# A minibinder against a carboxypeptidase-like regulatory domain

The target was a carboxypeptidase-like regulatory domain-containing protein from Parasphingorhabdus sp., possibly just one domain of it, and the starting design was a 94-residue minibinder.

Target: MNEPDLLIKGQVVGEDGHGIGQALVTVEGSVNFPEIAMITDDAGNFSVRLPLGDCTLQASAPDKRHGSLKICPRSGASFRIIVR

Starting design: GTVRVRFRNPLLGEFEVEFDADGRLAEEPFILRPLAGDPTKYAVALVPLPDGRWRIDALRRIERNDYRTGSRVVPNPSPADVRRTLDELLARLQ

Co-folded model of the target and the binder:
Amino acid sequence: MNEPDLLIKGQVVGEDGHGIGQALVTVEGSVNFPEIAMITDDAGNFSVRLPLGDCTLQASAPDKRHGSLKICPRSGASFRIIVR
Amino acid sequence: GTVRVRFRNPLLGEFEVEFDADGRLAEEPFILRPLAGDPTKYAVALVPLPDGRWRIDALRRIERNDYRTGSRVVPNPSPADVRRTLDELLARLQ
């Protein structure tokens, strides 16, 4: 049994604060991190289960804006990724 | 002008990608979904990187909006590079 995954919630937004739908969020971590991606809903929301450890979330919007956020997942955490 | 190249993959079915005269990826839909097969199970993202390279992502659906992914950075991919990369990435996702 590996350590339990943590439920992480987040939102991809533009610089104006509006959520970005259909954005691709990918996880970049150590070699032990799972190769996982999420696609945001119309309001820019996503959720995923991740193991403990530092990782970087990369967001790519349909209009080719990009953003990233380094996180350390914690129980109940939520994050906002700004694309520009 | 540009050239549209048709690709076939056992998991994706058929899709088309547009290349310019120099063999560079042209403007494409951000996420390509299969025209045939199970349209909700697999997807492909063609992601331009800030340094001018491309990342090709193959996605296999696990849950509603969660996917397993395989990725490869391919500088200036040709049609052959796209086909080979997707074949390899999708095979690993089965």

All structures and binding effects here were computed, and none was measured.

The binder began with its fifth strand alongside a target strand: binder Asn65, Tyr67 and Thr69 made backbone hydrogen bonds with target Ile39, Ala37 and Glu35, respectively. Nearby, binder Phe30 lay against target Leu24, Ser60 and Pro62, binder Leu59 also met Leu24, and binder Pro48 reached target Lys64 and His66. All mutations below were in the binder.

## The face around target Leu24 and Ser60

With p.Val47Asn in the starting design, step 1 was predicted to bind far more loosely. Valine had only grazed target Ser60 and His66, yet the variant could not be placed confidently. A branched, hydrophobic residue may have supported the binder's third strand better than polar asparagine. The start remained the running best.

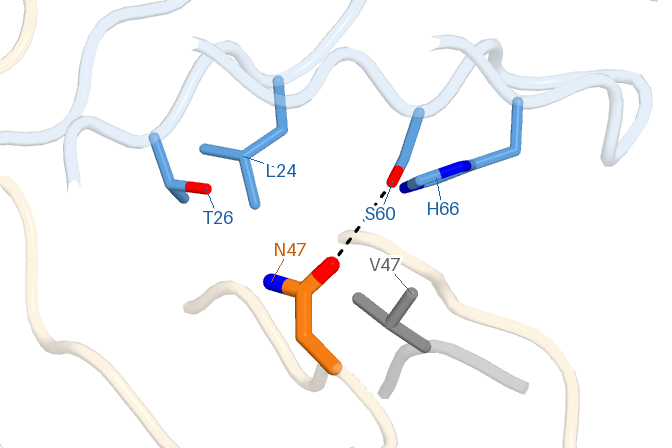
Binder p.Val47Asn with target Leu24, Thr26, Ser60 and His66, showing the old side chain in gray, the new one in orange and target residues in blue. The close-ups each come from a single predicted structure, whose polar contacts are dashed; only those that persist from model to model count as bonds in the text.

Step 2, p.Phe30Leu + p.Thr69Asn + p.Gly70Phe, seemed to help predicted binding and became the running best. Leu30 gave up target Leu24 but added Ala61 to Ser60 and Pro62. Asn69 kept the strand pairing and hydrogen-bonded to the target Ile36 backbone, while Phe70 covered target Glu35, which glycine had hardly reached. The credit could not be divided.

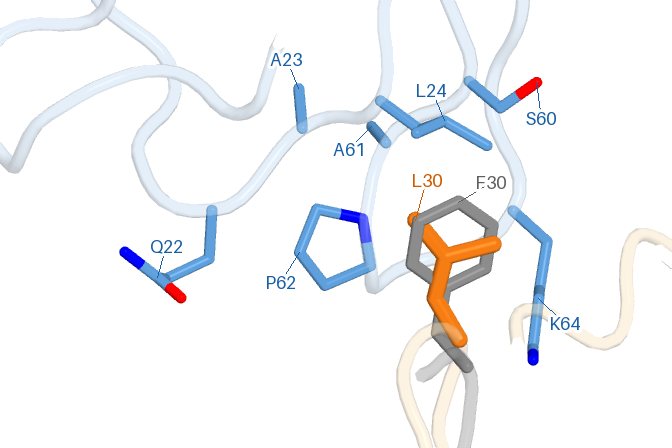
Binder p.Phe30Leu with target Leu24, Ser60, Ala61 and Pro62.

## The paired strands and their surroundings

For step 3, p.Asp66Asn, the computed binding was tighter, and the mutation was kept. Aspartate had made only glancing contacts; asparagine rested on target Ile36 and hydrogen-bonded to the target Ser47 backbone. Removing a charge beside this largely hydrophobic patch probably helped.

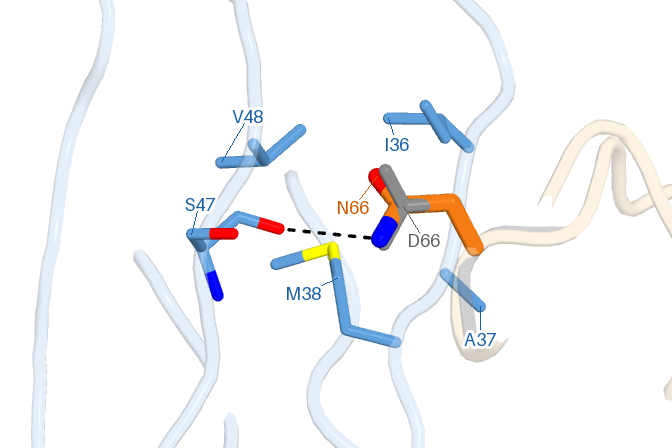
Binder p.Asp66Asn with target Ile36, Met38, Ser47 and Val48.

Carrying p.Glu28His + p.Leu46Phe + p.Asp57His, step 4 was expected to bind more tightly, and it became the running best. His57 settled against target Leu24, which aspartate had only brushed, and binder Val47 closed on target Ser60. His28 stayed marginal and Phe46 made no lasting contact, while binder Asn66 and Asn69 lost interactions with target Ile36. Shedding acidic residues may have suited this acidic target.

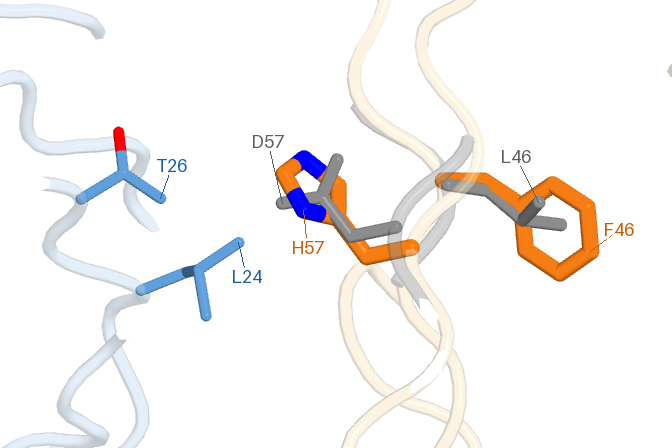
Binder p.Asp57His and p.Leu46Phe with target Leu24 and Thr26.

Step 5, p.Ile31Tyr + p.Asn65Gln + p.Asn66Leu + p.Tyr67Phe, appeared to improve predicted binding and was carried forward whole. Tyr31 retained isoleucine's contact with target Ile39, leaned on Gln22, and hydrogen-bonded to the Gln22 and Leu24 backbone. Gln65 added hydrogen bonds to the backbone of target Ile39 and Asn45. Leu66 traded the Ser47 bond for hydrophobic contact with target Ile36 and Met38, and Phe67 behaved as tyrosine had. No mutation was isolated.

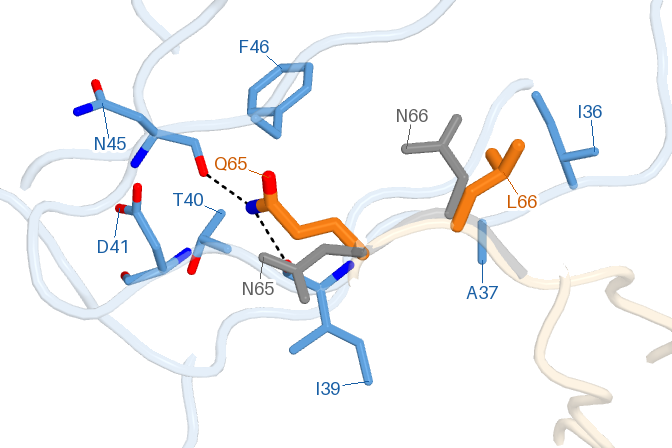
Binder p.Asn65Gln and p.Asn66Leu with target Ile36, Ile39 and Asn45.

The calculation for step 6, p.Pro48Tyr + p.Leu59Met + p.Leu66Lys, gave weaker binding, so step 5 remained the running best. Tyr48 found no steady partner, and Met59 still met target Leu24. Lys66 held target Ile36 but lost Met38, plausibly because a charged tip suited that patch poorly.

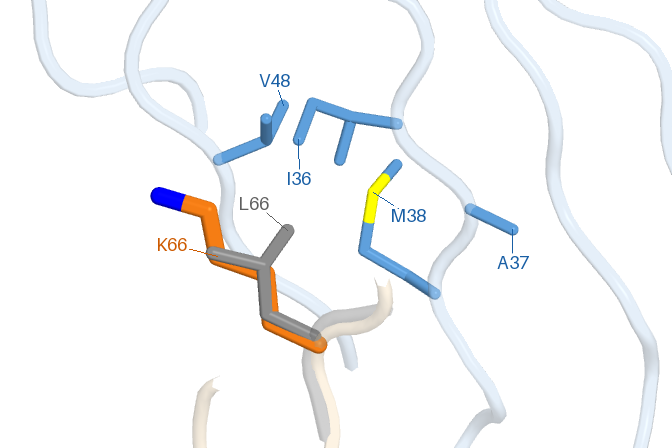
Binder p.Leu66Lys with target Ile36, Met38 and Val48.

With p.Arg68Gly, step 7 was predicted to bind far more loosely and was discarded. The contacts did not explain this, since both residues only skimmed target Glu35 and Ile36. Glycine may have loosened the pairing strand, or removed a longer-range attraction to Glu35.

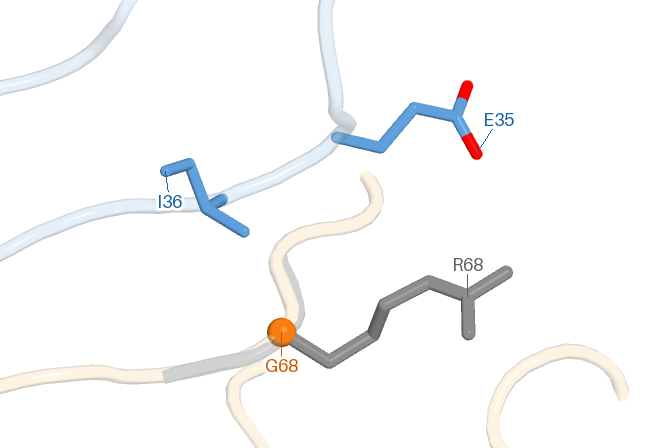
Binder p.Arg68Gly with target Glu35 and Ile36.

Step 8, p.Leu30Met + p.Arg68Asp + p.Arg92Lys, seemed to hurt predicted binding and was not kept. Met30 added target Ala61, but binder Tyr31 lost its bond to target Leu24. Lys92 lost arginine's faint touch on target Glu35. Asp68 remained peripheral, though its negative charge near Glu35 may have been unfavorable.

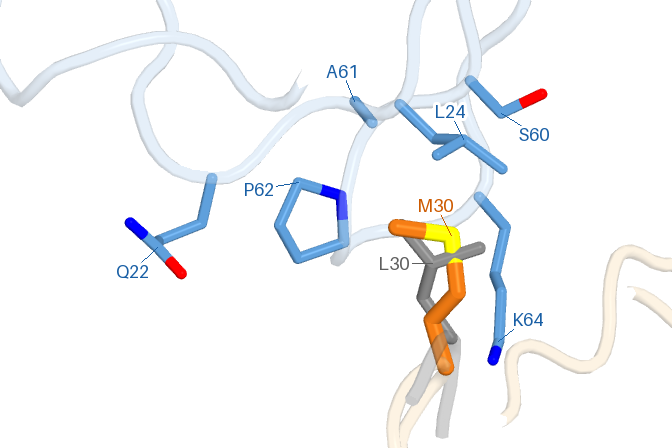
Binder p.Leu30Met with target Leu24, Ser60, Ala61 and Pro62.

Computed binding for step 9, p.Phe70Arg, was essentially unaltered, and phenylalanine stayed. A salt bridge to target Glu35 replaced the ring's contact, apparently an even trade, perhaps because water competes for exposed charges.

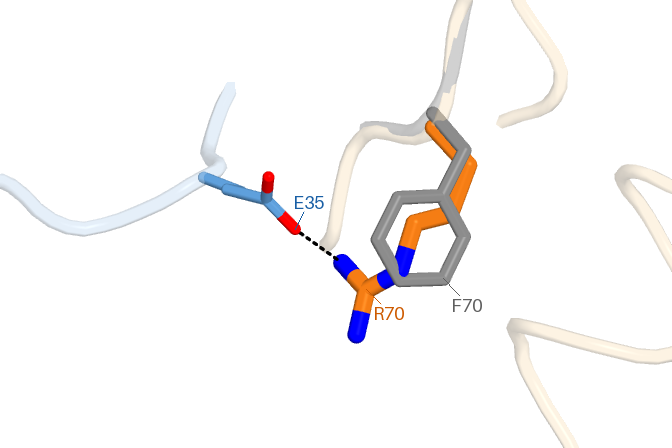
Binder p.Phe70Arg with target Glu35.

With p.Val47Gln + p.Gln65Asn + p.Asn69Ala + p.Phe70Arg, step 10 was modelled as binding far more loosely and was dropped. Gln47 still met target Ser60, but the shorter Asn65 lost glutamine's extra backbone bonds, Ala69 lost target Ala37, and binder Tyr31 released target Leu24. Arg70 again paired with Glu35; as it had been neutral alone, suspicion fell on the other mutations.

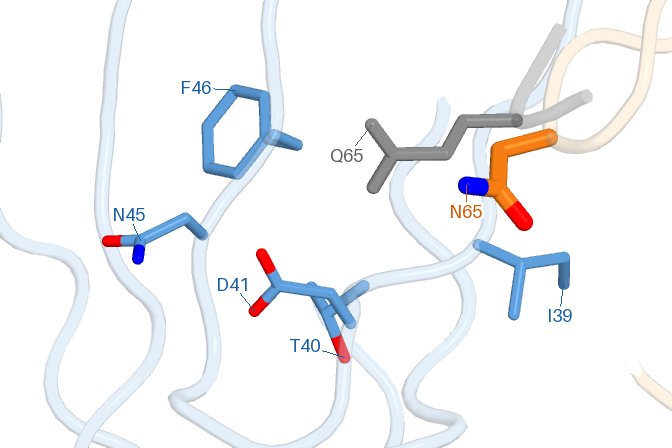
Binder p.Gln65Asn with target Ile39, Asp41 and Asn45.

## The binder loop and strand on either side of the site

Step 11, p.Pro29Leu + p.Leu30Met + p.Leu66Phe, appeared to hurt predicted binding badly and was set aside. Leu29 took over the target surface at Leu24 and Ser60 to Pro62, leaving Met30 without steady contact. Phe66 reached target Val48 as well as Ile36 and Met38. Losing proline may have rearranged the loop at a cost the new contacts could not repay.

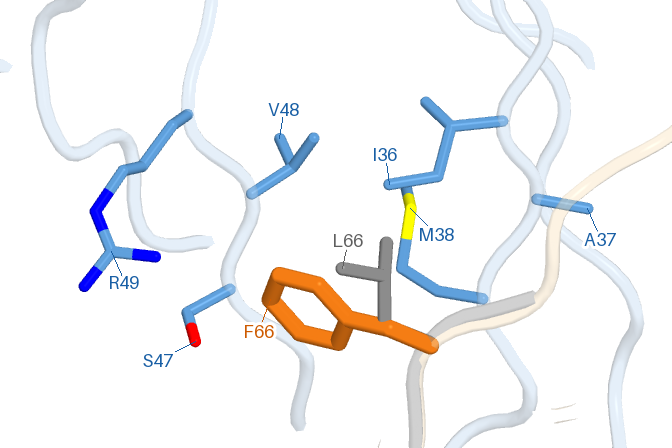
Binder p.Leu66Phe with target Ile36, Met38 and Val48.

For step 12, p.Phe67Leu + p.Arg68Tyr + p.Arg92His, weaker binding was computed, and nothing was retained. Leu67 kept its backbone pairing and even added target Met38, while Tyr68 and His92 lost only marginal contacts. These shifts explained little, though Arg68 had again been removed.

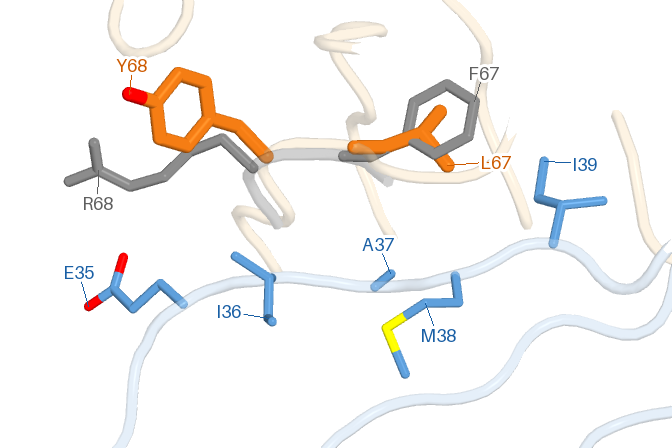
Binder p.Phe67Leu and p.Arg68Tyr with target Glu35 through Ile39.

With p.His28Ala, step 13 was predicted to bind about as before, leaving the running best unchanged. The hydrogen bond to target Lys64 survived, as it came from the binder's backbone, so the histidine ring seemed dispensable.

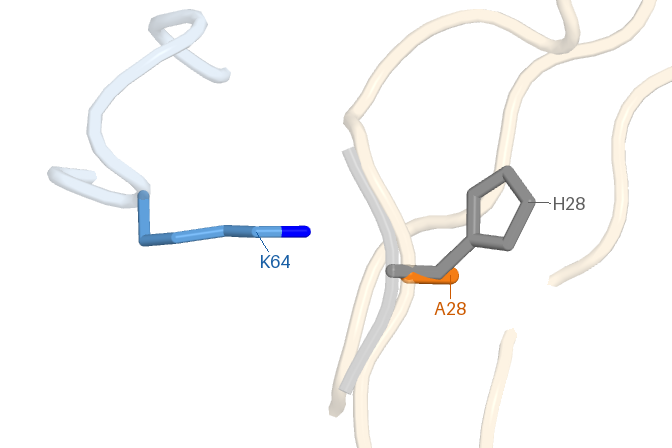
Binder p.His28Ala with target Lys64.

Step 14, p.Val47Pro + p.Leu59Val + p.Gln65Glu, seemed to hurt predicted binding severely and was dropped. Pro47 still touched target Ser60, although proline fits strands poorly, and the smaller Val59 hardly reached target Leu24. Glu65 bonded to target Ser47 but lost Ile39 and Asn45, and put like charge beside Asp41. Binder Tyr31 also lost target Gln22. A new salt bridge from binder Arg55 to target Glu28 did not rescue the design.

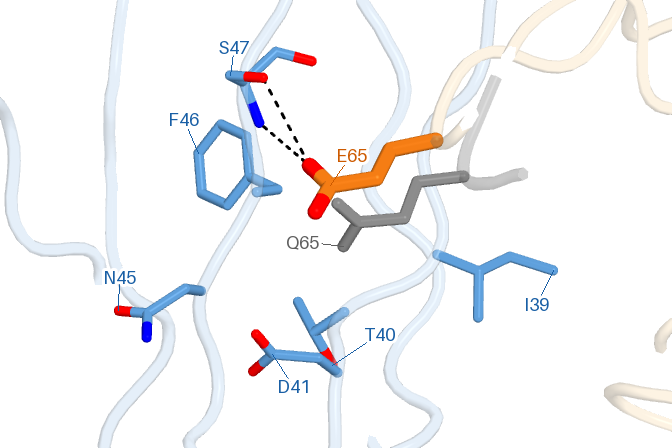
Binder p.Gln65Glu with target Ile39, Asp41, Asn45 and Ser47.

The calculation for step 15, p.Leu30Phe + p.Phe67Met + p.Phe70Trp, gave much weaker binding, and the running best stood. Phe30 spread onto target Leu24 and Ala61, and Met67 kept its pairing, but Trp70 came away from target Glu35 and binder Tyr31 lost its Leu24 bond. Bulk at position 30 may have crowded that tyrosine.

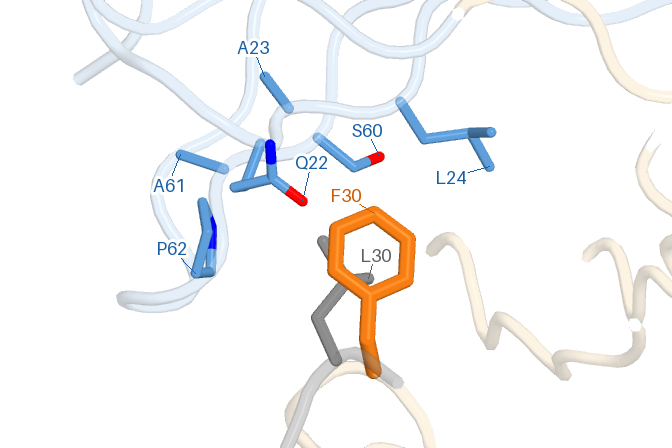
Binder p.Leu30Phe with target Leu24, Ser60, Ala61 and Pro62.

## The rim near target Glu35 and Lys64

With p.Arg92Tyr, step 16 was expected to bind much as before, and arginine stayed. This helix position lost only a fleeting contact with target Glu35, suggesting that it had mattered little in steps 8 and 12.

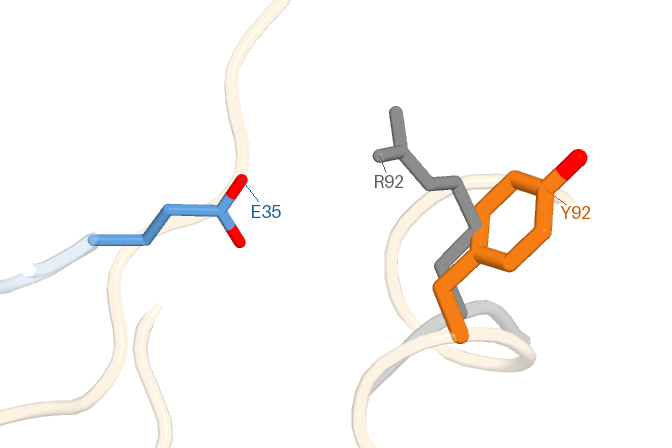
Binder p.Arg92Tyr with target Glu35.

Step 17, p.His28Ser + p.Pro29Tyr + p.Phe67Tyr, appeared to weaken predicted binding and was not kept. Tyr67 reproduced phenylalanine's contacts, but Ser28 lost the backbone bond to target Lys64 and Tyr29 found no partner. Since alanine had been tolerated at 28, losing the proline was a plausible cause.

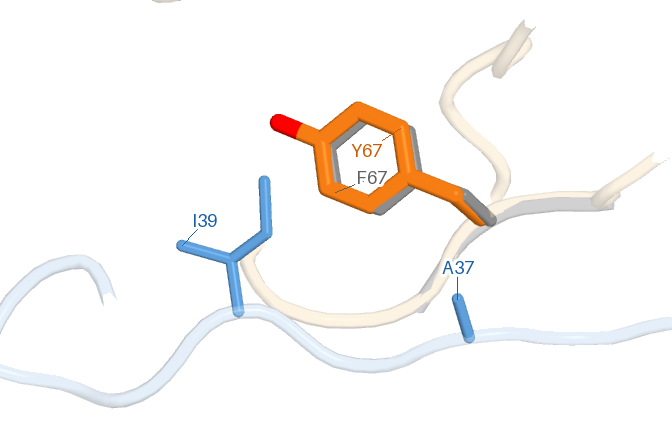
Binder p.Phe67Tyr with target Ala37 and Ile39.

Computed binding for step 18, p.Glu27Gln + p.Leu30Gln + p.Phe70Lys, was far weaker, and the variant was discarded. Gln27 drifted from target Lys64, Gln30 abandoned target Ser60 and Pro62, and binder Tyr31 lost its bond to target Gln22. Lys70 formed a salt bridge with target Glu35, as arginine had harmlessly done, so the loss of hydrophobic Leu30 seemed the likelier problem.

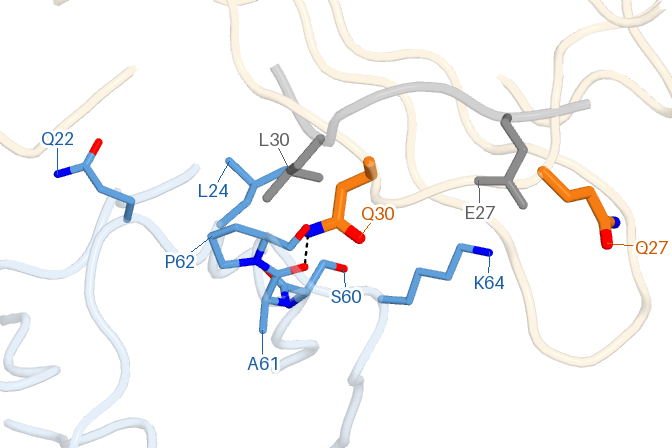
Binder p.Leu30Gln and p.Glu27Gln with target Gln22, Ser60, Pro62 and Lys64.

## What the target favored

The overall best was the step 5 design, which accumulated the mutations of steps 2 through 5. It was predicted to bind far better than the start, with a confidently modelled interface.

Final design: GTVRVRFRNPLLGEFEVEFDADGRLAEHPLYLRPLAGDPTKYAVAFVPLPDGRWRIHALRRIERQLFRNFSRVVPNPSPADVRRTLDELLARLQ

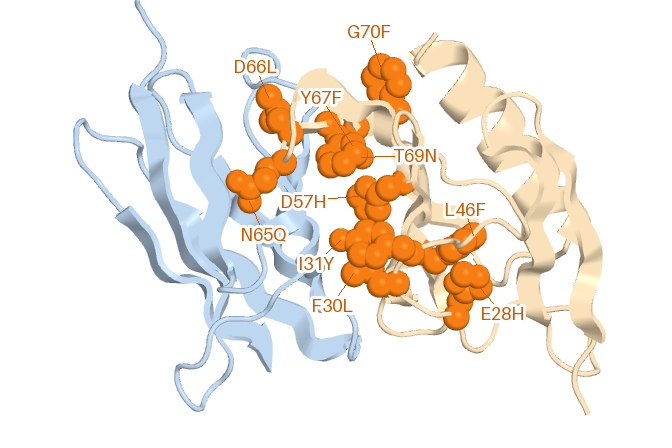
The whole final complex, with the target in pale blue, the binder in pale orange and side chains that differ from the start as orange spheres.

The predictions favored backbone pairing of binder positions 65, 67 and 69 with target Ile39, Ala37 and Glu35. Along that strand they preferred a long, neutral amide at 65, an uncharged residue such as leucine at 66 against target Ile36 and Met38, phenylalanine at 67 and asparagine at 69. Arginine at 68 mattered despite its sparse contacts, while phenylalanine and arginine served equally at 70.

On the adjoining face, they favored binder Leu30 against target Ser60 and Pro62, Tyr31 bonding to the target's Gln22 and Leu24 backbone, Val47 against Ser60, and His57 and Leu59 against Leu24. The side chains at binder positions 28 and 92 had some latitude.

The clearest things to avoid were asparagine at 47, glycine at 68 and aspartate at 66. Less certainly, because they came with other mutations, the predictions also disfavored replacing binder Pro29, making position 30 polar, and placing an acid at 65 beside target Asp41.